The target is the bacterial urease accessory protein UreE.

Target sequence: MQKAFKIKSFVDLNKIKPFDTITLTYDDRYKRRILMKSDNGLEFLLDLQKTTELRTGNFIELDDGKLLQIIAAPEKLMKATSNNHLLVMKGAWHIGNRHLPCEIDIESLTLHYDHVIKEMLEKLGLVVEVIYQPFNPEGGAYGETRTSGHKH

Starting minibinder sequence: MSLDDENLSEEEKRKAQLIKAFLRMQARKLRNQGIAGVKKPKGPEEVSEEHVELLMKRLKNSDPMKKDVGDFSPTREDVLEILREVFREPKR

Folding the sequences together gives this model.
């Protein structure tokens, strides 16, 4: 069984031709040691020194040097929109206050579906729709990625 | 059963939407960068059974999709239609 001990990043992704891809949800993109299967069916052991964020666009390097590109799987999300940028900013503040991961754009906020949060955003004045697409949220205010719950 | 079947339950409709999103993502990968082991189609007319089989295989191999959709799966005709739709899209 092949093994992978490190994650690589590159400045120009267009010049990198990976051997294969691996498609992961947001919740599955923070791991240390786990059996994985590439999109073409290659089974391998991911065995990193520490729990690491598997960022989309980065690569898992197999022990023979082959690269697997990390891709975000589609998930059930909701997208809150408004032409009123203040409402979008207020929505972003409320989502951040709840420590929820979120993709932020000029006229939209995208996050995991949750009916309670949907109602809050609608009361704020945003139009919310359910969508199914890859989820690539913003990093934290400290440049942090999602934690495993303990960073001591 | 087709992903567009009118008789799908609400649960099955959600699963169908996830499968469609996954298949479109894979088809765009094929269109934009190619996938090793198959000839990259130049247009929708060059999409073949080989490409359909590739996408069905990648769906089956995806642990996140398996967790979310279980045994619910597309027909081969669903996959072919999605591939052709993607190859008709304007490039981003």

All structures and binding changes described here are computed predictions, and none is confirmed by measurement.

The binder swap R14E gives a predicted improvement in affinity over the starting design. In helix 1, Arg14 rests against the target's Tyr132. Glu14 keeps that contact and adds packing and a salt bridge with the target's Lys76, so the gain probably comes from offering that lysine an opposite charge. This mutant becomes the baseline.

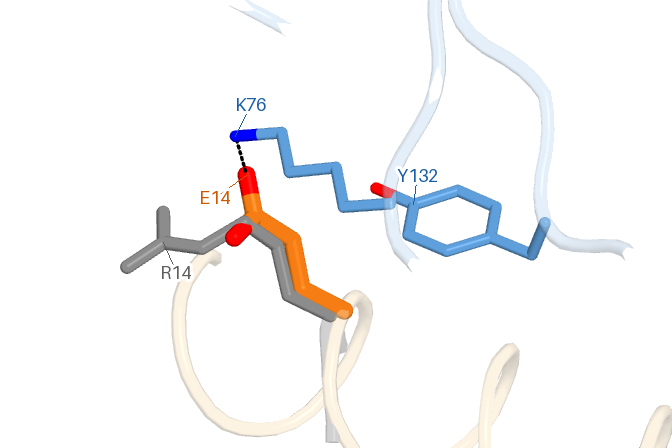
R14E beside target Lys76 and Tyr132, with the old side chain gray, the new one orange and target residues blue. Only one of the repeated predictions is pictured each time, with dashes for its possible hydrogen bonds; only those that persist from model to model count as bonds in the text.

If Q26L+A36S is made, the binder is expected to bind the target worse. Gln26 in helix 1 grazes the target's Thr23 and Asp39, while loop residue Ala36 brushes its Phe19 and Asn40. Neither replacement holds a lasting contact. Other interactions rearrange, with binder Phe22 leaving target Thr23 and binder Asp63 pairing with target Lys37. The decline cannot be assigned to either swap alone, and both are dropped.

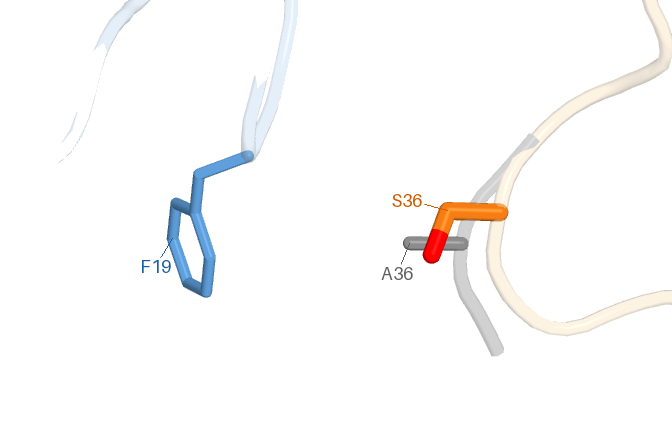
A36S beside target Phe19.

When it comes to M25F+N61H, predicted binding gets far worse. Met25 in helix 1 touches the target's Pro74 and Pro134, whereas Phe25 retains only Pro134. In helix 2, His61 trades Asn61's hydrogen bond to the target's Asp39 backbone for packing against its Lys37 and Gly41. Rigid rings may fit poorly at either site, but their effects are not separated here. The baseline stands.

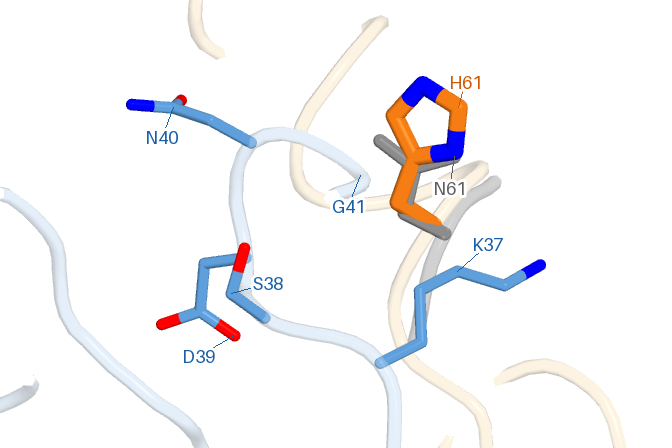
N61H beside the target stretch from Lys37 to Gly41.

If D68M is made, binding is predicted to be better. Asp68 in helix 3 has no stable partner on the target, while Met68 reaches target Thr25. The binder's Pro64 shifts from that threonine to the neighboring Leu24. A flexible, nonpolar side chain plausibly sits at this edge more easily than a carboxylate that prefers water. The baseline is now R14E+D68M.

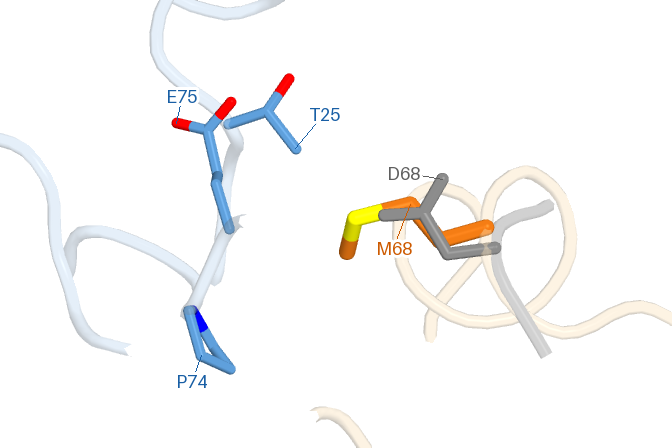
D68M beside target Thr25, Pro74 and Glu75.

The N61T mutant does essentially nothing to modelled binding. Asn61 lies against the target's Lys37 and Gly41 and hydrogen-bonds to its Asp39 backbone. Thr61 engages only Lys37, through packing and a backbone hydrogen bond. New hydrogen bonds from binder Gln26 and Lys29 may offset the losses, which include Met68's contact with target Thr25. Asn61 stays.

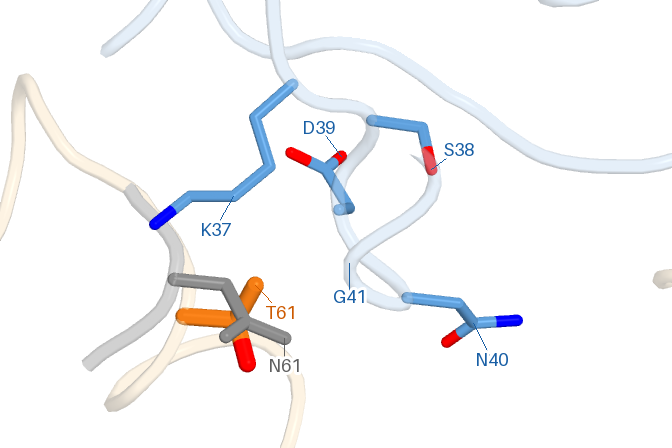
N61T beside target residues Lys37 through Gly41.

With M25W, the computed association with the target seems to deteriorate. Like phenylalanine before it, Trp25 keeps the target's Pro134 and gives up its Pro74. The binder's Pro64 also leaves target Leu24. Because this swap comes alone, it supports the inference that a bulky aromatic ring suits position 25 poorly. It is not kept.

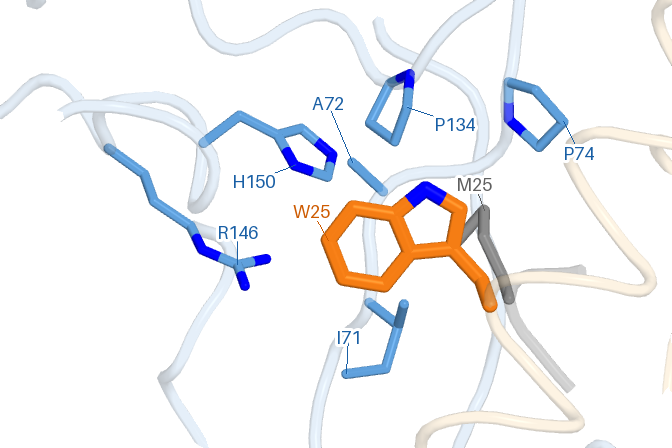
M25W amid target residues including Ile71, Pro74 and Pro134.

For E14L, predicted affinity shows a large decline from the baseline. Leu14 still sits against the target's Lys76 and Tyr132, but it cannot form the salt bridge. Contacts also shift elsewhere in binder helices 1 and 3, yet the simplest reading is that nonpolar packing cannot replace the charge pair. Glu14 stays.

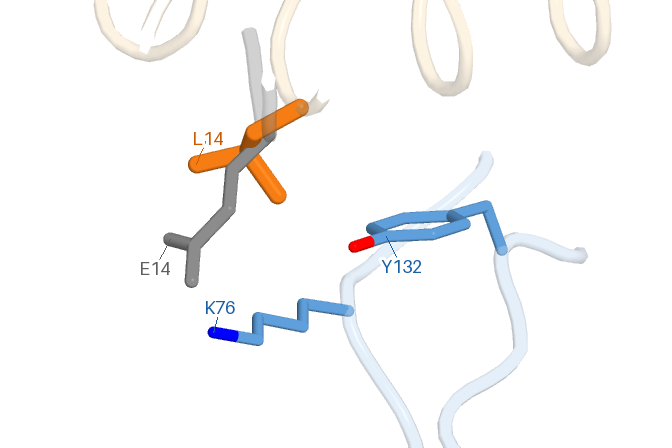
E14L beside target Lys76 and Tyr132.

If E14W+N61H is made, the binder is predicted to bind worse. Trp14 keeps the target's Tyr132 but loses Lys76 altogether. His61 touches only the target's Gly41, giving up Lys37 and the hydrogen bond to the Asp39 backbone. Each swap removes a polar interaction, so either could contribute, and neither is carried forward.

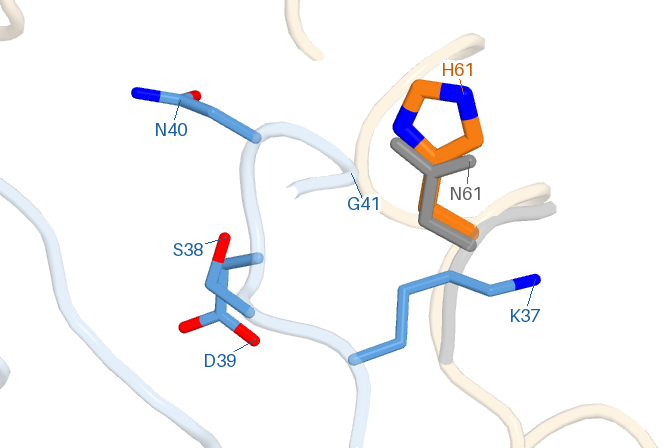
N61H with target Lys37, Ser38, Asp39, Asn40 and Gly41.

As for Q17M, modelled binding stays where it was. Glutamine and methionine both lean on the target's Tyr132 from helix 1. This suggests that the contact depends on a side chain of about this length more than on the amide group. The baseline keeps Gln17.

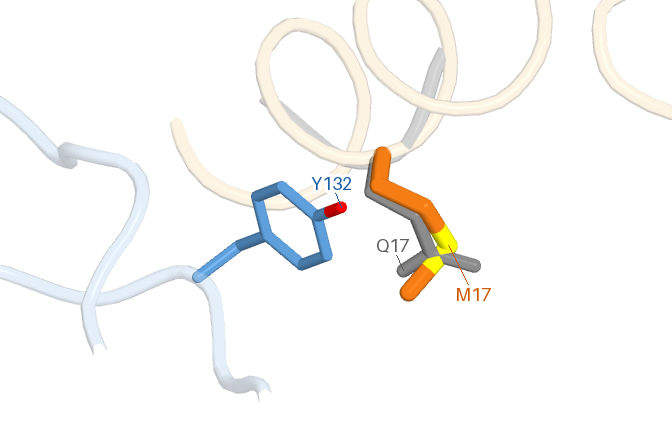
Q17M beside target Tyr132.

If R58Q is made, binding is expected to be comparable. From helix 2, Arg58 forms salt bridges with the target's Asp20 and Asp39 and hydrogen bonds with its Thr21 and Asn40. Gln58 merely rests on Asp39. Binder Gln26 picks up hydrogen bonds to target Thr21 and Asp39, which may compensate, or the arginine's network may be worth less than it appears. Arg58 remains.

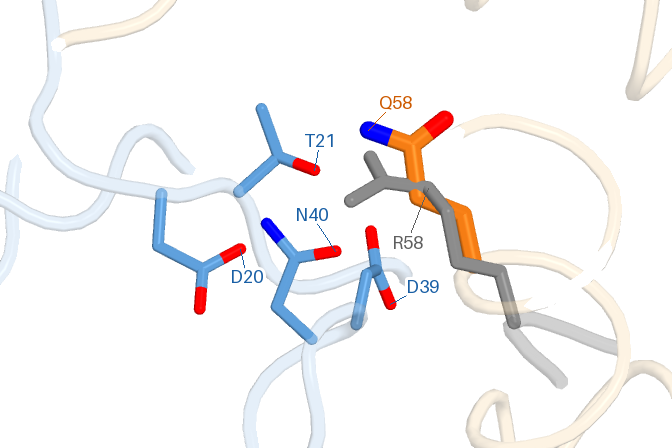
R58Q beside target Asp20, Thr21, Asp39 and Asn40.

The E14W mutant reduces predicted binding relative to the baseline. Trp14 again touches the target's Tyr132 while losing both the packing and the salt bridge with Lys76. This swap is therefore harmful without N61H, and together with E14L it points to the negative charge as the useful feature. The baseline is unchanged.

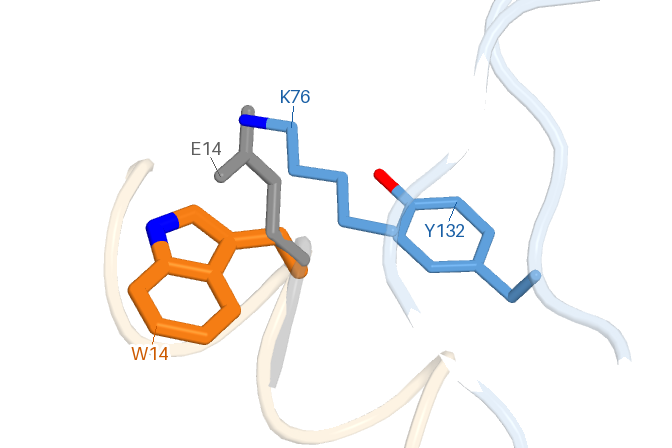
E14W beside target Lys76 and Tyr132.

With K29E, the modelled association seems to hold. Lys29 in helix 1 lies against the target's Thr21, which Glu29 only skims. Since reversing the charge makes little difference, this site probably has no strong electrostatic preference. The swap is not adopted.

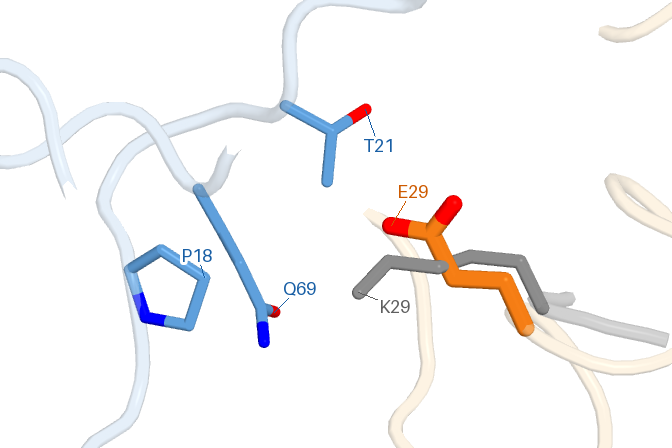
K29E beside target Pro18, Thr21 and Gln69.

For I35H+N61D, computed affinity declines from the baseline. Binder loop position 35 makes only glancing contact with target Asn40 before and after. Asp61 replaces Asn61's contacts with a backbone hydrogen bond to target Lys37, and binder Arg58 loses its links to target Asp20 and Thr21. An added negative charge near the target's Asp39 could be unfavorable, though His35 cannot be ruled out. Both swaps are dropped.

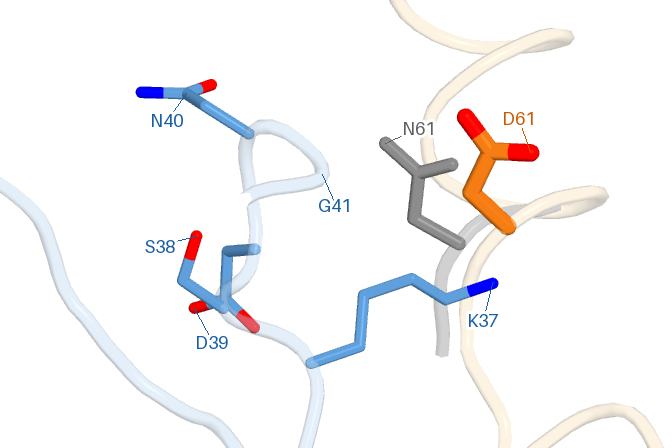
N61D beside the target stretch from Lys37 to Gly41.

If L18H is made, the binder is expected to bind worse. Leu18 in helix 1 nestles against the target's Pro74, Glu75 and Tyr132, whereas His18 meets Lys76 and Tyr132. Nearby, binder Phe22 loses target Pro74 and binder Met25 loses target Pro134. A polar ring seems to unsettle this largely nonpolar patch, and Leu18 stays.

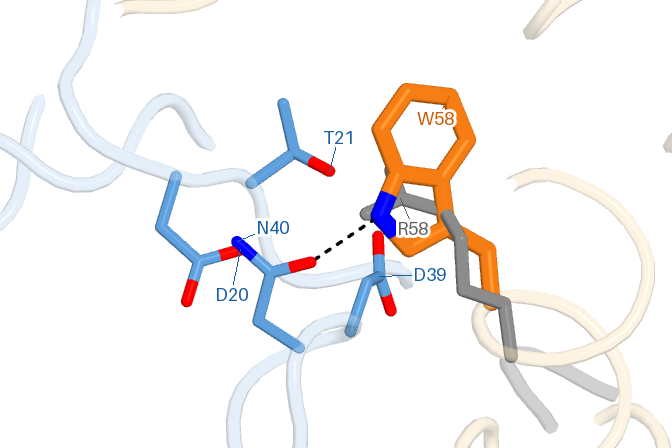
R58W beside target Asp20, Thr21, Asp39 and Asn40.

That outcome is judged against the same baseline as R58W, the mutant that comes just before it, for which predicted binding stays where it was. Trp58 lies against the target's Asp39 and Asn40 and hydrogen-bonds to Asn40, but lacks Arg58's salt bridges. Binder Gln26 and Gln33 gain contacts, while Met25, Pro64 and Met68 lose some. As with R58Q, the positive charge looks replaceable. The swap is not kept.

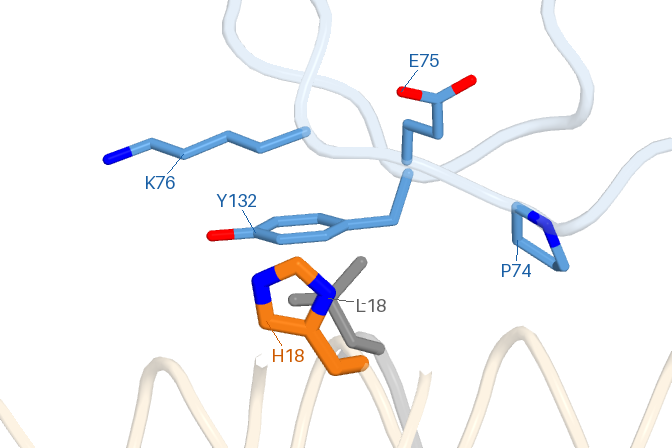
L18H beside target Pro74, Glu75, Lys76 and Tyr132.

If M25I+K29V is made, binding is predicted to be better. Ile25 keeps the target's Pro134 and exchanges Pro74 for Ile71, so losing Pro74 is unlikely to explain the aromatic mutants' decline. Val29 gives up Lys29's firmer contact with target Thr21 and lightly touches Pro18, Thr21, Gln69 and Ile71. Binder Gln26 and Gln33 gain hydrogen bonds. Compact, branched side chains may let helix 1 settle better, though neither swap can take sole credit. Both join the baseline.

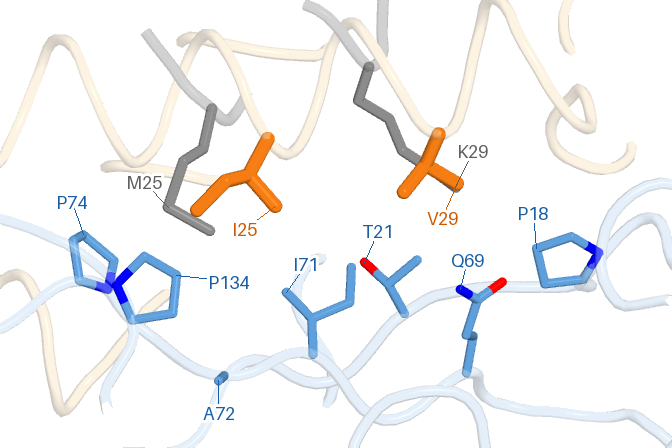
M25I+K29V amid target residues including Thr21, Gln69, Ile71, Pro74 and Pro134.

The V29M mutant leaves computed binding essentially unchanged. Met29 presses against the target's Pro18, Thr21, Gln69 and Ile71, which Val29 only brushes. Meanwhile binder Ile25 loses target Ile71 and binder Gln33 loses target Asn14, so the gains and losses may cancel. Val29 stays.

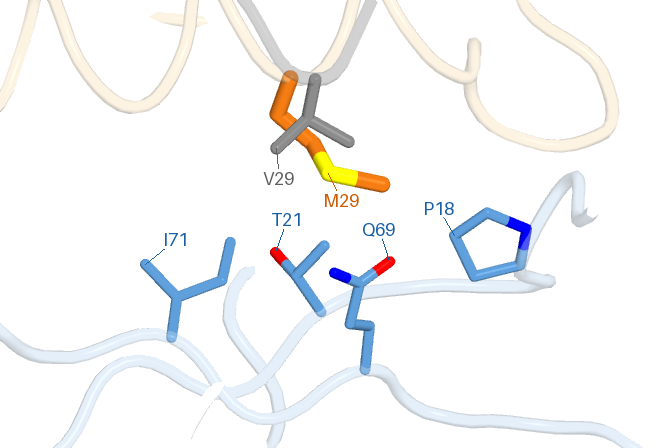
V29M beside target Pro18, Thr21, Gln69 and Ile71.

With L18A, the predicted association seems to hold. Ala18 retains only the target's Tyr132, while binder Met68 takes up the vacated contacts with target Pro74 and Glu75. Set beside L18H, this suggests that the site tolerates a smaller nonpolar residue more readily than a polar ring. The baseline keeps Leu18.

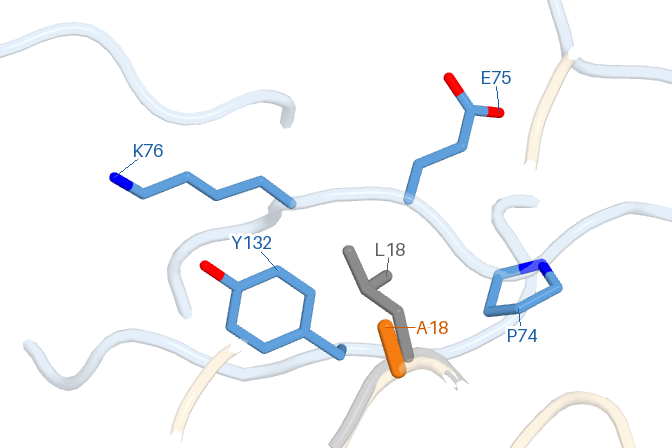
L18A beside target Pro74, Glu75, Lys76 and Tyr132.

The best design in the series is R14E+M25I+K29V+D68M. It is predicted to bind far better than the start, and its interface is modelled with confidence.

Final sequence: MSLDDENLSEEEKEKAQLIKAFLRIQARVLRNQGIAGVKKPKGPEEVSEEHVELLMKRLKNSDPMKKMVGDFSPTREDVLEILREVFREPKR

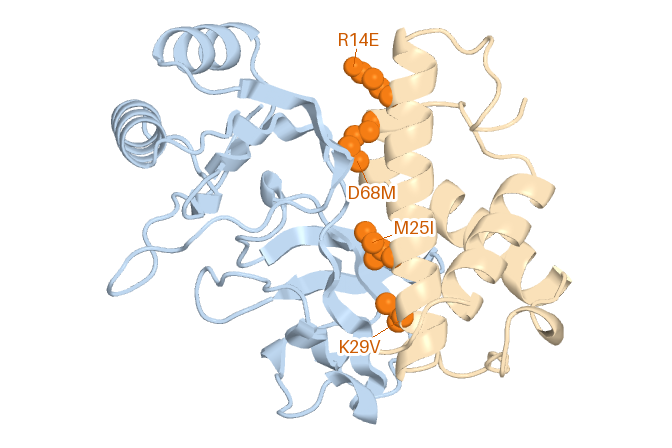
The final complex, with the target pale blue, the binder pale orange and side chains that differ from the start as orange spheres.

The predictions most clearly favor glutamate at binder position 14, paired with the target's Lys76 and lying against its Tyr132. Along helix 1, Leu18, Ala21, Phe22 and Ile25 supply a nonpolar face for the target's Ile71, Pro74, Tyr132 and Pro134, while binder Gln26 and Gln33 add hydrogen bonds. Isoleucine at 25 and valine at 29 are favored as a pair. Methionine is preferred to aspartate at 68, although it has no steady contact in the final model to explain why.

Binder position 61 accepts a small, neutral polar residue, asparagine or threonine, near the target's Lys37. Positions 17, 29 and 58 tolerate the single swaps tried. The predictions argue against losing the charge at 14, placing histidine at 18 or putting a large aromatic ring at 25. Histidine or aspartate at 61, Q26L, I35H and A36S also warrant caution, though the evidence against them comes only from double mutants.